The binder covered a mostly helical patch on a sugar diacid recognition domain-containing protein from Pseudomonadota. Leucines ran through the middle of this surface, with loops and polar side chains around its rim. The binder was a nanobody of 122 residues, numbered here sequentially along the chain, as is the target. All structures and binding outcomes below came from structure prediction, and none was measured.

Target sequence: MLTLDRTLAQSIVDRAMTIIDGNVNVMDHSGVIIASGEPARIGQLHEGALLVLSRQGRVEIDAALAQQLDAVRPGVNLPLIAEGRIVGCVGLTGDPQRIGQQPELVRMAAEVMLEQAGLLRLLARDAR

Starting nanobody: QVQLQESGGGLVQAGGSLRLSCAASGNTSGIKASGWYRQAPGKERELVAGIFSSGYPFYADSVKGRFTISRDNAKNTVYLQMNSLKPEDTAVYYCAVYKRDSPYTPKVPEYWGQGTQVTVSS

Folding the sequences together gives this model.
Amino acid sequence: MLTLDRTLAQSIVDRAMTIIDGNVNVMDHSGVIIASGEPARIGQLHEGALLVLSRQGRVEIDAALAQQLDAVRPGVNLPLIAEGRIVGCVGLTGDPQRIGQQPELVRMAAEVMLEQAGLLRLLARDAR
Amino acid sequence: QVQLQESGGGLVQAGGSLRLSCAASGNTSGIKASGWYRQAPGKERELVAGIFSSGYPFYADSVKGRFTISRDNAKNTVYLQMNSLKPEDTAVYYCAVYKRDSPYTPKVPEYWGQGTQVTVSS
Repeated sequence: MLTLDRTLAQSIVDRAMTIIDGNVNVMDHSGVIIASGEPARIGQLHEGALLVLSRQGRVEIDAALAQQLDAVRPGVNLPLIAEGRIVGCVGLTGDPQRIGQQPELVRMAAEVMLEQAGLLRLLARDAR
Repeated sequence: QVQLQESGGGLVQAGGSLRLSCAASGNTSGIKASGWYRQAPGKERELVAGIFSSGYPFYADSVKGRFTISRDNAKNTVYLQMNSLKPEDTAVYYCAVYKRDSPYTPKVPEYWGQGTQVTVSS
């Protein structure tokens, strides 16, 4: 069973931020930020993540919606799916109308990294 | 530290209604969001509905239009009105809050109730 731990989540953030120009947050299944390009945000509730978890899908946060939420900047938040279930969320800061396909590319890369981590755990268990 | 007490669960026929309550006690300052999760046997826990401290409510698509979340700040209580209940709504319903325990830290730990059983018979 794939899980999204803090170490893997931070690897996802770090890798994504070498490619895109903007902040990336990874949230756990409860909507709490467990990795970020801005370390001070780790441990905070991301209100946009709770919207993702309730809708089980993409959430765009424009400036108007960001003003109705606490400590949330405009951006796009997506579920991270592993083994057919949502294991967390990934979010990119930026104007949803200008950010293009970056959020979907980051989600895809993150899901590949999740799958890779799961395979490495399985191989390590079998080598024992 | 905050304590959560759920009430209002029970057995109801399909098409019926129930109203769940979640009363918060203890140190209730700093609550950022309150909500309801549910878990059916053999399934993952899922977010059903919630309400941010601003009063902004949100719902899972599967319950939108049937369930309504509300809050009474004077009583520190969150309600979930569940109408048009279906057998697939059968689950243990958990109240949860996200609460900042200290103004000096960014962390917003999650607190949970013990759960209340909702059973919808066909």

In the starting model, the binder's CDR2 residues Phe52, Tyr56 and Phe58 lay against the target's helices, joined by framework Leu47. CDR3 reached the target's Ser30, Val32 and Gly43 to Leu45, while Lys32 in CDR1 formed a salt bridge with target Asp70. Every mutation was made in the binder, and each variant was compared with its parent, the best design up to that point.

The verdict on Tyr56Asn was greatly reduced predicted binding. Tyr56 had rested against the target's Leu65 and Gln68, and with asparagine the model could not place the binder reliably. A short polar amide probably could not cover the leucine as the ring had.

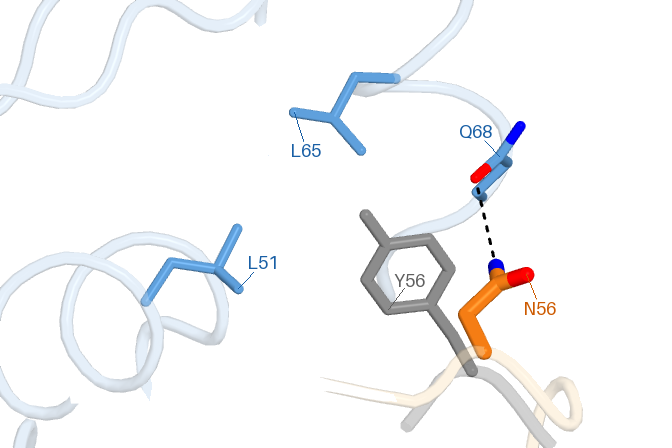
Tyr56Asn near target Leu51, Leu65 and Gln68, with the old side chain in gray, the new one in orange and target residues in blue. Throughout, dashed lines are the polar contacts of just the one model drawn; only those that persist from model to model count as bonds in the text.

Following Ser29Phe, the complex showed improved predicted binding. Neither serine nor phenylalanine at this CDR1 position held a consistent contact with the target, so the contacts did not explain the gain. The variant became the parent.

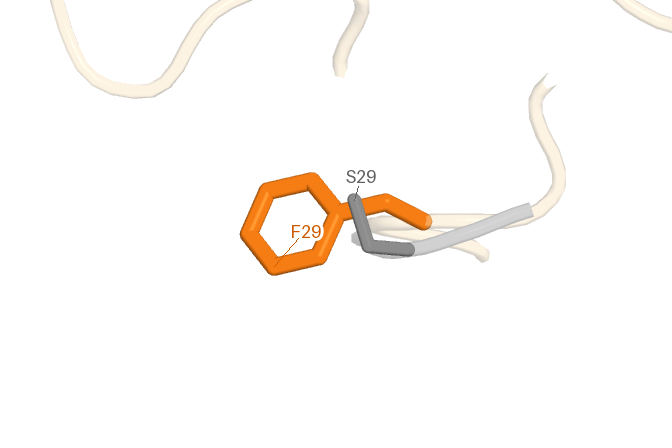
Ser29Phe, with no target residue near enough to be drawn.

Carrying Tyr56Phe, the binder was predicted to hold the target more weakly than the parent did. The ring still lay against target Leu65 and Gln68. Only the hydroxyl had gone, which suggested that it contributed something, although no hydrogen bond had been assigned to it. Tyrosine stayed.

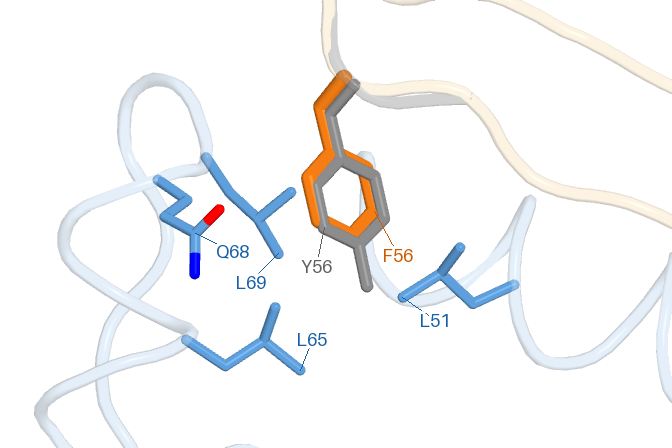
Tyr56Phe beside target Leu51, Leu65, Gln68 and Leu69.

For Pro57Thr with Glu110Gln, the verdict was greatly improved predicted binding. Position 57 in CDR2 had no lasting target contact with either side chain. In CDR3, Glu110 had hydrogen-bonded to target Ser30, which Gln110 only grazed. Binder Leu47 also lost target Leu53, and binder Tyr98 lost target Val32. These losses offered no explanation for the gain. Replacing proline may have freed the backbone between Tyr56 and Phe58, or removing a charge may have helped, but the mutations were not tested apart. Both were carried forward.

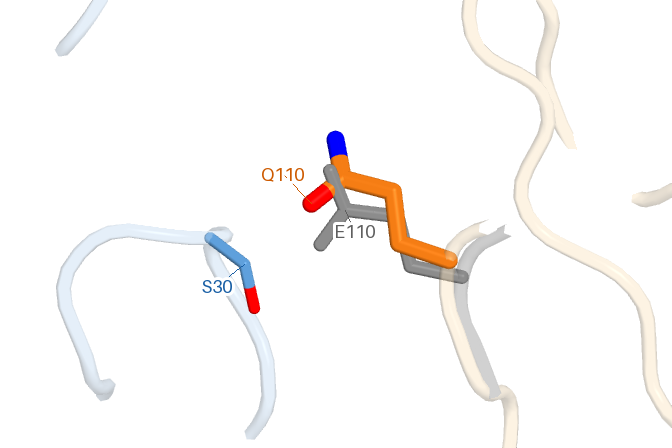
Glu110Gln next to target Ser30.

Following Phe52His, Tyr56Phe and Tyr59Trp, the complex showed severely impaired predicted binding. In the parent, Phe52 sat among target Glu47, Leu50, Leu51 and Leu69, Tyr56 reached Leu69 as well as Leu65 and Gln68, and Tyr59 skimmed target Ser54 and Arg55. The variant had no dependable binding pose. A polar imidazole among leucines was a plausible cause, but Tyr56Phe had already been costly alone, and the blame could not be divided.

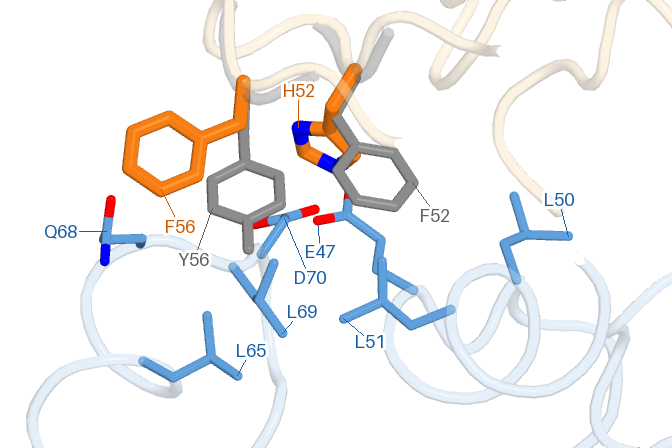
Tyr56Phe and Phe52His overlaid on the parent's pose, near target Glu47, Leu50, Leu51, Leu65, Gln68 and Leu69.

Carrying Tyr56His, the binder formed a far weaker predicted interaction than the parent. Histidine kept contact with target Leu65 and Leu69 and hydrogen-bonded to Gln68, while binder Ser54 gained a hydrogen bond to the Gln68 backbone. The new bonds apparently did not make up for setting a smaller, more polar ring against leucines.

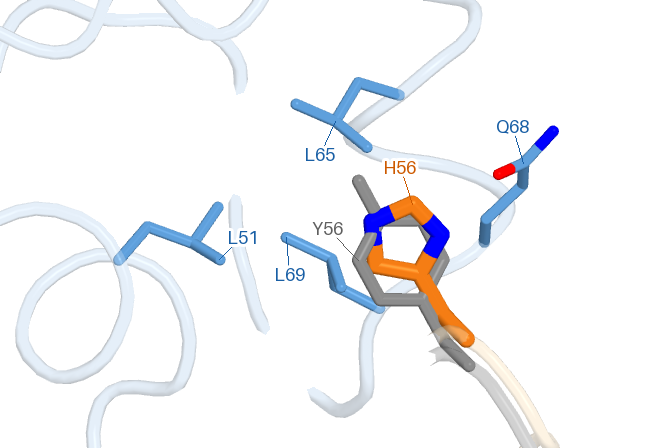
Tyr56His with target Leu51, Leu65, Gln68 and Leu69.

The verdict on Phe58Leu was a steep fall in predicted binding. Phe58 had covered target Leu50, Leu51 and Ser54, and the leucine variant could not be placed with confidence. Hydrophobic character alone seemed insufficient here, perhaps because a broad, flat ring was needed to span that stretch of helix.

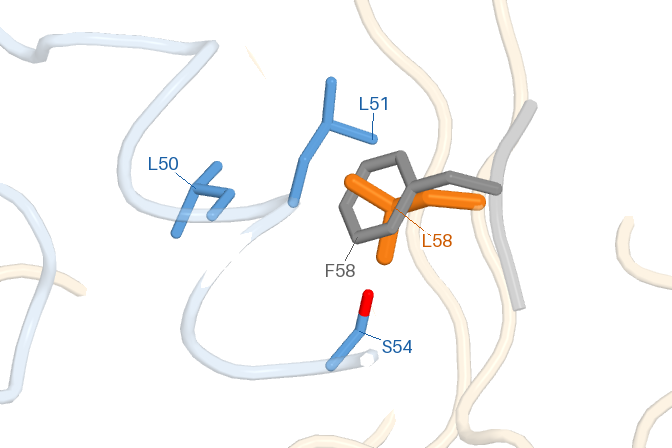
Phe58Leu facing target Leu50, Leu51 and Ser54.

Following Phe52Asn and Pro106Trp, predicted binding was badly impaired. The mutations removed the ring that met target Glu47, Leu50, Leu51 and Leu69, and put a bulky indole where CDR3 touched target Gln44. No reliable pose emerged. Losing nonpolar surface at position 52 seemed the likelier cause, though neither mutation was isolated.

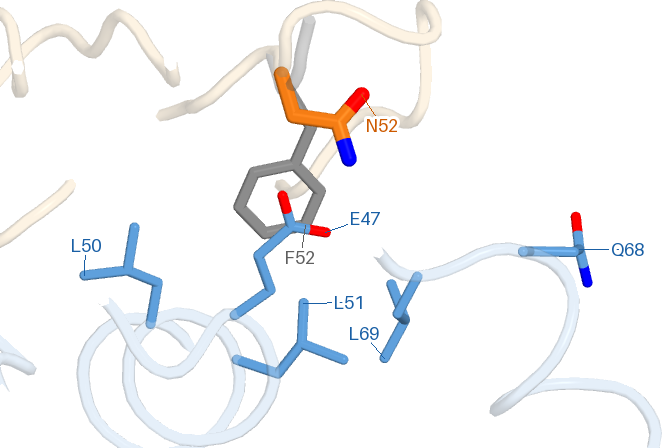
Phe52Asn overlaid on the parent's pose, among target Glu47, Leu50, Leu51, Gln68 and Leu69.

Carrying Ala33Gly, Tyr56Leu and Phe58Tyr, the binder had a weaker predicted interaction than the parent. Gly33 in CDR1 gave up alanine's faint contact with target Leu45 and Leu50. Leu56 only brushed target Leu65, Gln68 and Leu69, whereas Tyr58 kept the contacts of Phe58. Binder Ser54 gained contact with target Gln68, including a hydrogen bond to its backbone, and binder Tyr98 left target Ser30 and hydrogen-bonded to target Glu47. Thinner packing at position 56 may have contributed to the loss, but the shift at Tyr98 and the other mutations could have too.

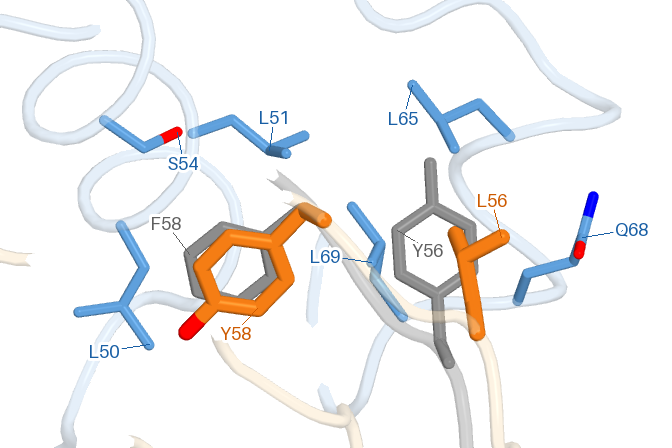
Phe58Tyr and Tyr56Leu against target Leu50, Leu51, Ser54, Leu65, Gln68 and Leu69.

The verdict on Ala33Leu, Tyr98Ser and Pro106Asn was much poorer predicted binding. Tyr98 had lain against target Ser30, Leu45 and Leu50 and hydrogen-bonded to the Ser30 backbone. Ala33 had lightly touched the same leucines, and Pro106 had met target Gln44. The variant's position on the target was uncertain. Serine may have left the leucines uncovered, or Leu33 may have crowded them.

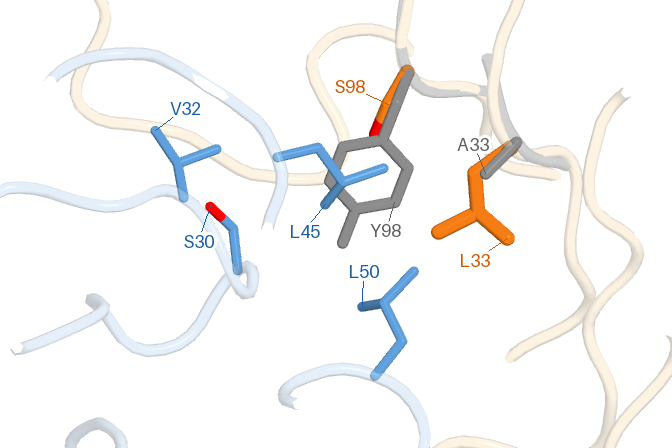
Tyr98Ser and Ala33Leu overlaid on the parent's pose, near target Ser30, Val32, Leu45 and Leu50.

Following Tyr56Trp, Tyr59Phe and Gln110Arg, the complex showed a large drop in predicted binding. The model again failed to settle on a pose. Tyr59 and Gln110 had made only glancing contacts, so a poor fit of tryptophan against target Leu65, Gln68 and Leu69 was a reasonable suspicion, though the new charge near target Ser30 could also have mattered.

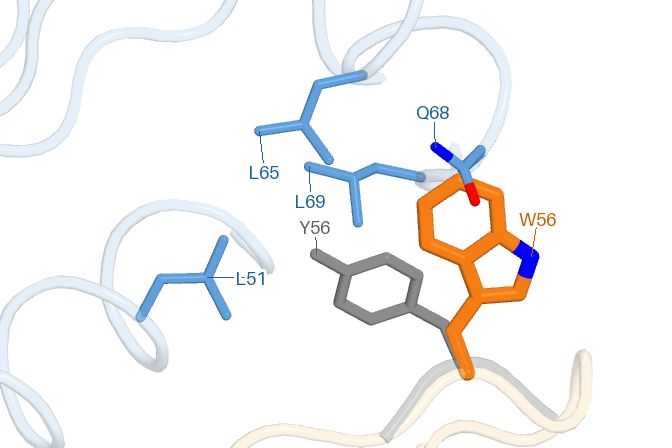
Tyr56Trp overlaid on the parent's pose, beside target Leu51, Leu65, Gln68 and Leu69.

Carrying Phe52Tyr, the binder was expected to bind far more weakly than the parent. One added hydroxyl was enough to leave it without a trustworthy pose. The site formed by target Glu47, Leu50, Leu51 and Leu69 probably lacked either room or a well-placed partner for that polar group.

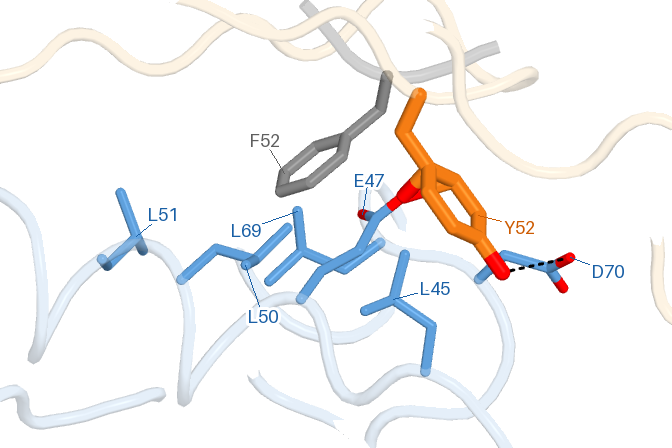
Phe52Tyr among target Leu45, Glu47, Leu50, Leu51, Leu69 and Asp70.

The verdict on Tyr59His with Tyr98Arg was reduced predicted binding. His59 still grazed target Ser54 but no longer Arg55. Arg98 kept the hydrogen bond to the target's Ser30 backbone, added one to its side chain and still touched Leu45, but it lost Leu50. Binder Tyr56 gained target Leu51. Trading leucine coverage for polar bonding may have been unfavorable, although His59 could have shared the cost.

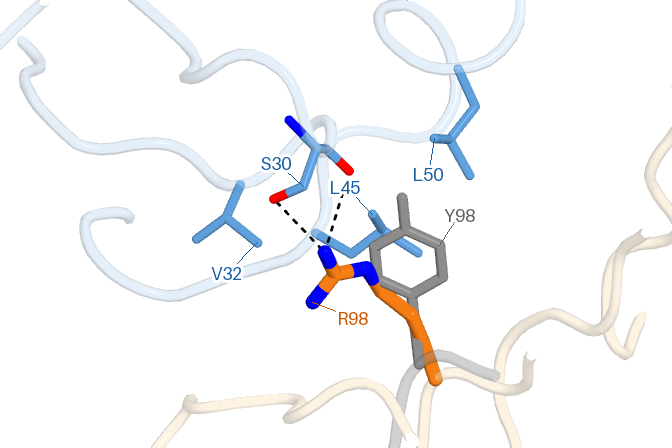
Tyr98Arg with target Ser30, Val32, Leu45 and Leu50.

Following Tyr98Ile, Asp101Lys and Pro109Gly, the complex showed improved predicted binding. Ile98 gave up target Ser30, hydrogen bond included, but kept both Leu45 and Leu50, a natural match for a branched aliphatic side chain. Positions 101 and 109 made no regular target contact before or after. Elsewhere in CDR3, Lys107 came to rest on target Gly43, Val108 on target Val32 and Gln110 on target Ser30. The loop seemed to have settled more closely, perhaps helped by glycine's flexibility, though no single mutation could be credited. All three entered the new parent.

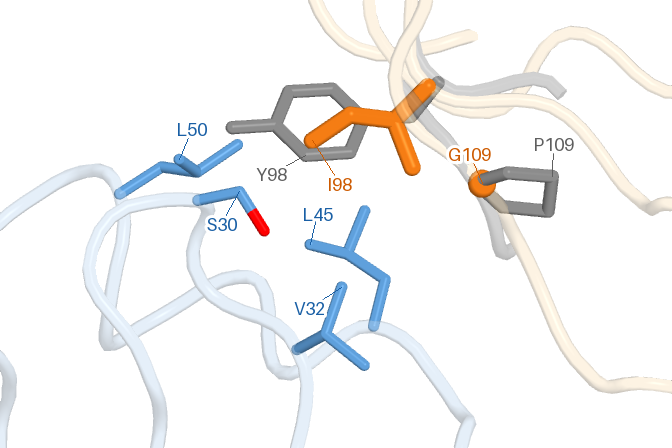
Tyr98Ile and Pro109Gly near target Ser30, Val32, Leu45 and Leu50.

Carrying Phe52Arg, the binder formed a much weaker predicted interaction than the parent. Although target Glu47 offered a possible salt bridge, no convincing pose was found. A charged side chain probably suited the neighboring Leu50, Leu51 and Leu69 poorly, in keeping with the other polar replacements at this position.

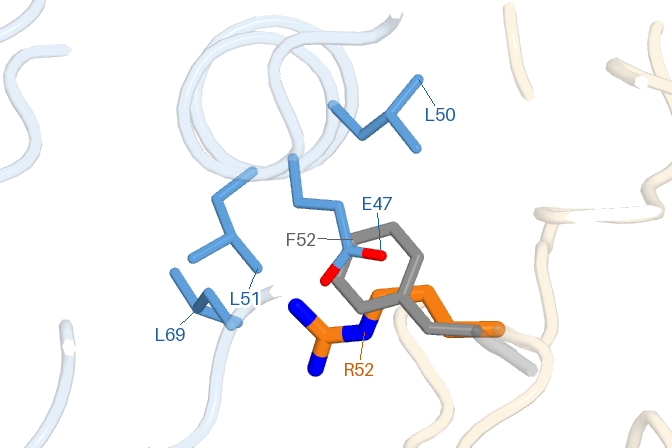
Phe52Arg facing target Glu47, Leu50, Leu51 and Leu69.

The verdict on Lys32Gly, Val108Arg and Gln110Leu was sharply reduced predicted binding. Gly32 lost the salt bridge to target Asp70, and Arg108 formed one in its place. However, position 108 gave up valine's contacts with target Val32, Gln44 and Leu45 and its backbone hydrogen bond with Gly43. Binder Pro106 and Lys107 lost target Gln44 and Gly43, and Leu110 scarcely reached target Ser30. CDR3 appeared to have pulled away from the target's loop, a loss that the replacement salt bridge did not offset.

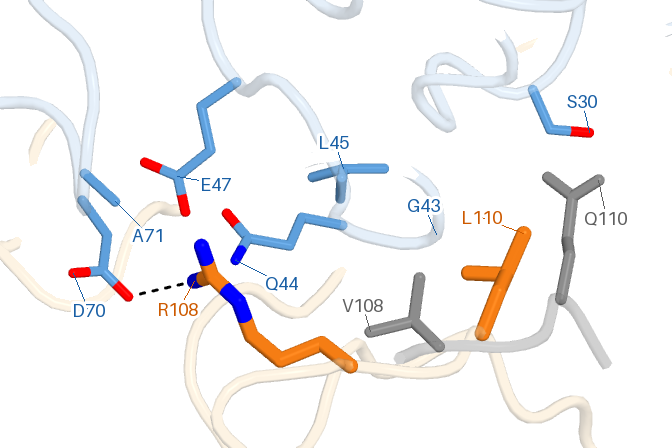
Val108Arg and Gln110Leu with target Ser30, Gly43, Gln44, Leu45, Glu47 and Asp70.

Following Pro106Arg, the complex showed essentially unchanged predicted binding. Arginine lay against target Gln44 as proline had. That such different side chains served about equally suggested a tolerant position at the rim. The parent kept its proline.

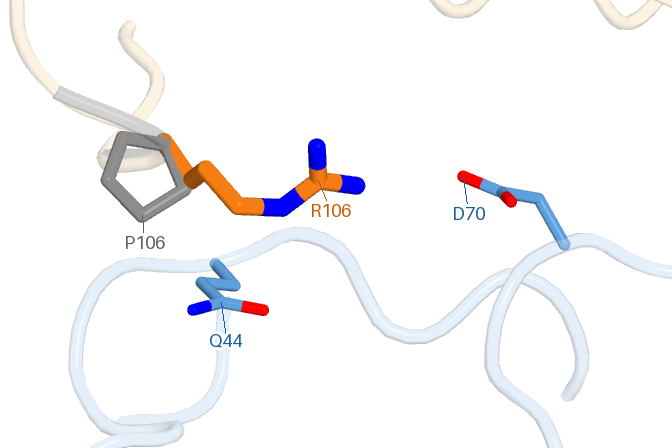
Pro106Arg near target Gln44 and Asp70.

Carrying Lys32Ile, Tyr56Ala and Tyr59Arg, the binder was predicted to bind far less well than the parent. The mutations removed the charge paired with target Asp70, stripped the ring from target Leu65, Gln68 and Leu69, and put a positive charge near target Ser54. No pose could be assigned with confidence. The loss fitted the earlier sensitivity of position 56, though the other mutations may have added to it.

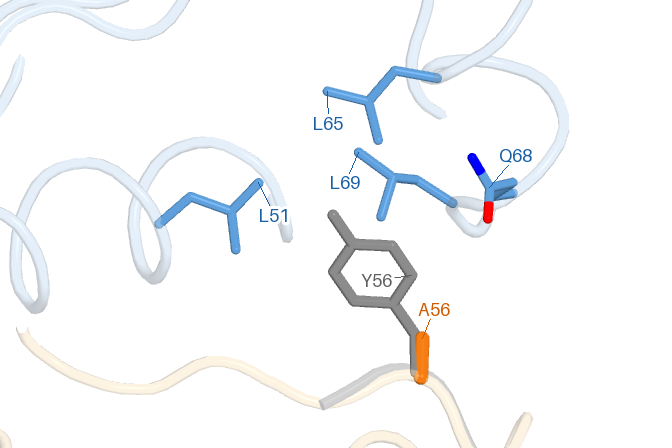
Tyr56Ala overlaid on the parent's pose, near target Leu51, Leu65, Gln68 and Leu69.

The best design overall carried Ser29Phe, Pro57Thr, Tyr98Ile, Asp101Lys, Pro109Gly and Glu110Gln. Its interface was modelled with confidence, and its predicted binding was far better than that of the starting nanobody.

Final nanobody: QVQLQESGGGLVQAGGSLRLSCAASGNTFGIKASGWYRQAPGKERELVAGIFSSGYTFYADSVKGRFTISRDNAKNTVYLQMNSLKPEDTAVYYCAVIKRKSPYTPKVGQYWGQGTQVTVSS

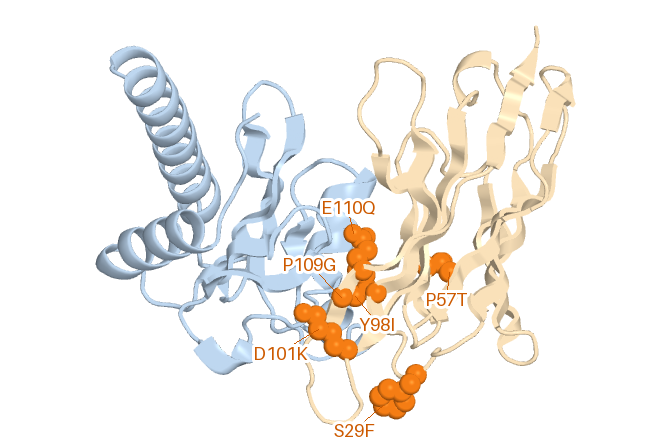
The whole final complex, with the target in pale blue, the binder in pale orange and the side chains that differ from the start as orange spheres.

The predictions favored a binder that covered the target's leucines with closely fitted CDR2 rings. Those were phenylalanine at 52 against target Glu47, Leu50, Leu51 and Leu69, tyrosine at 56 against Leu65, Gln68 and Leu69, and phenylalanine at 58 against Leu50, Leu51 and Ser54. In CDR3, the favored design had a hydrophobic side chain at 98 over target Leu45 and Leu50, and a compact valine at 108 whose backbone bonded to target Gly43. It also retained the salt bridge from binder Lys32 to target Asp70, although positions 32, 98 and 108 were only ever changed alongside others. Binder position 106 accepted arginine as well as proline, and the improved variants all included mutations at positions without steady target contact.

The predictions argued against added polarity or charge at binder position 52, any of the tested substitutes for Tyr56, and shrinking the ring at 58. Variants that gained hydrogen bonds or a salt bridge while giving up nonpolar coverage fared worse, so on this target the models favored keeping the leucines covered first.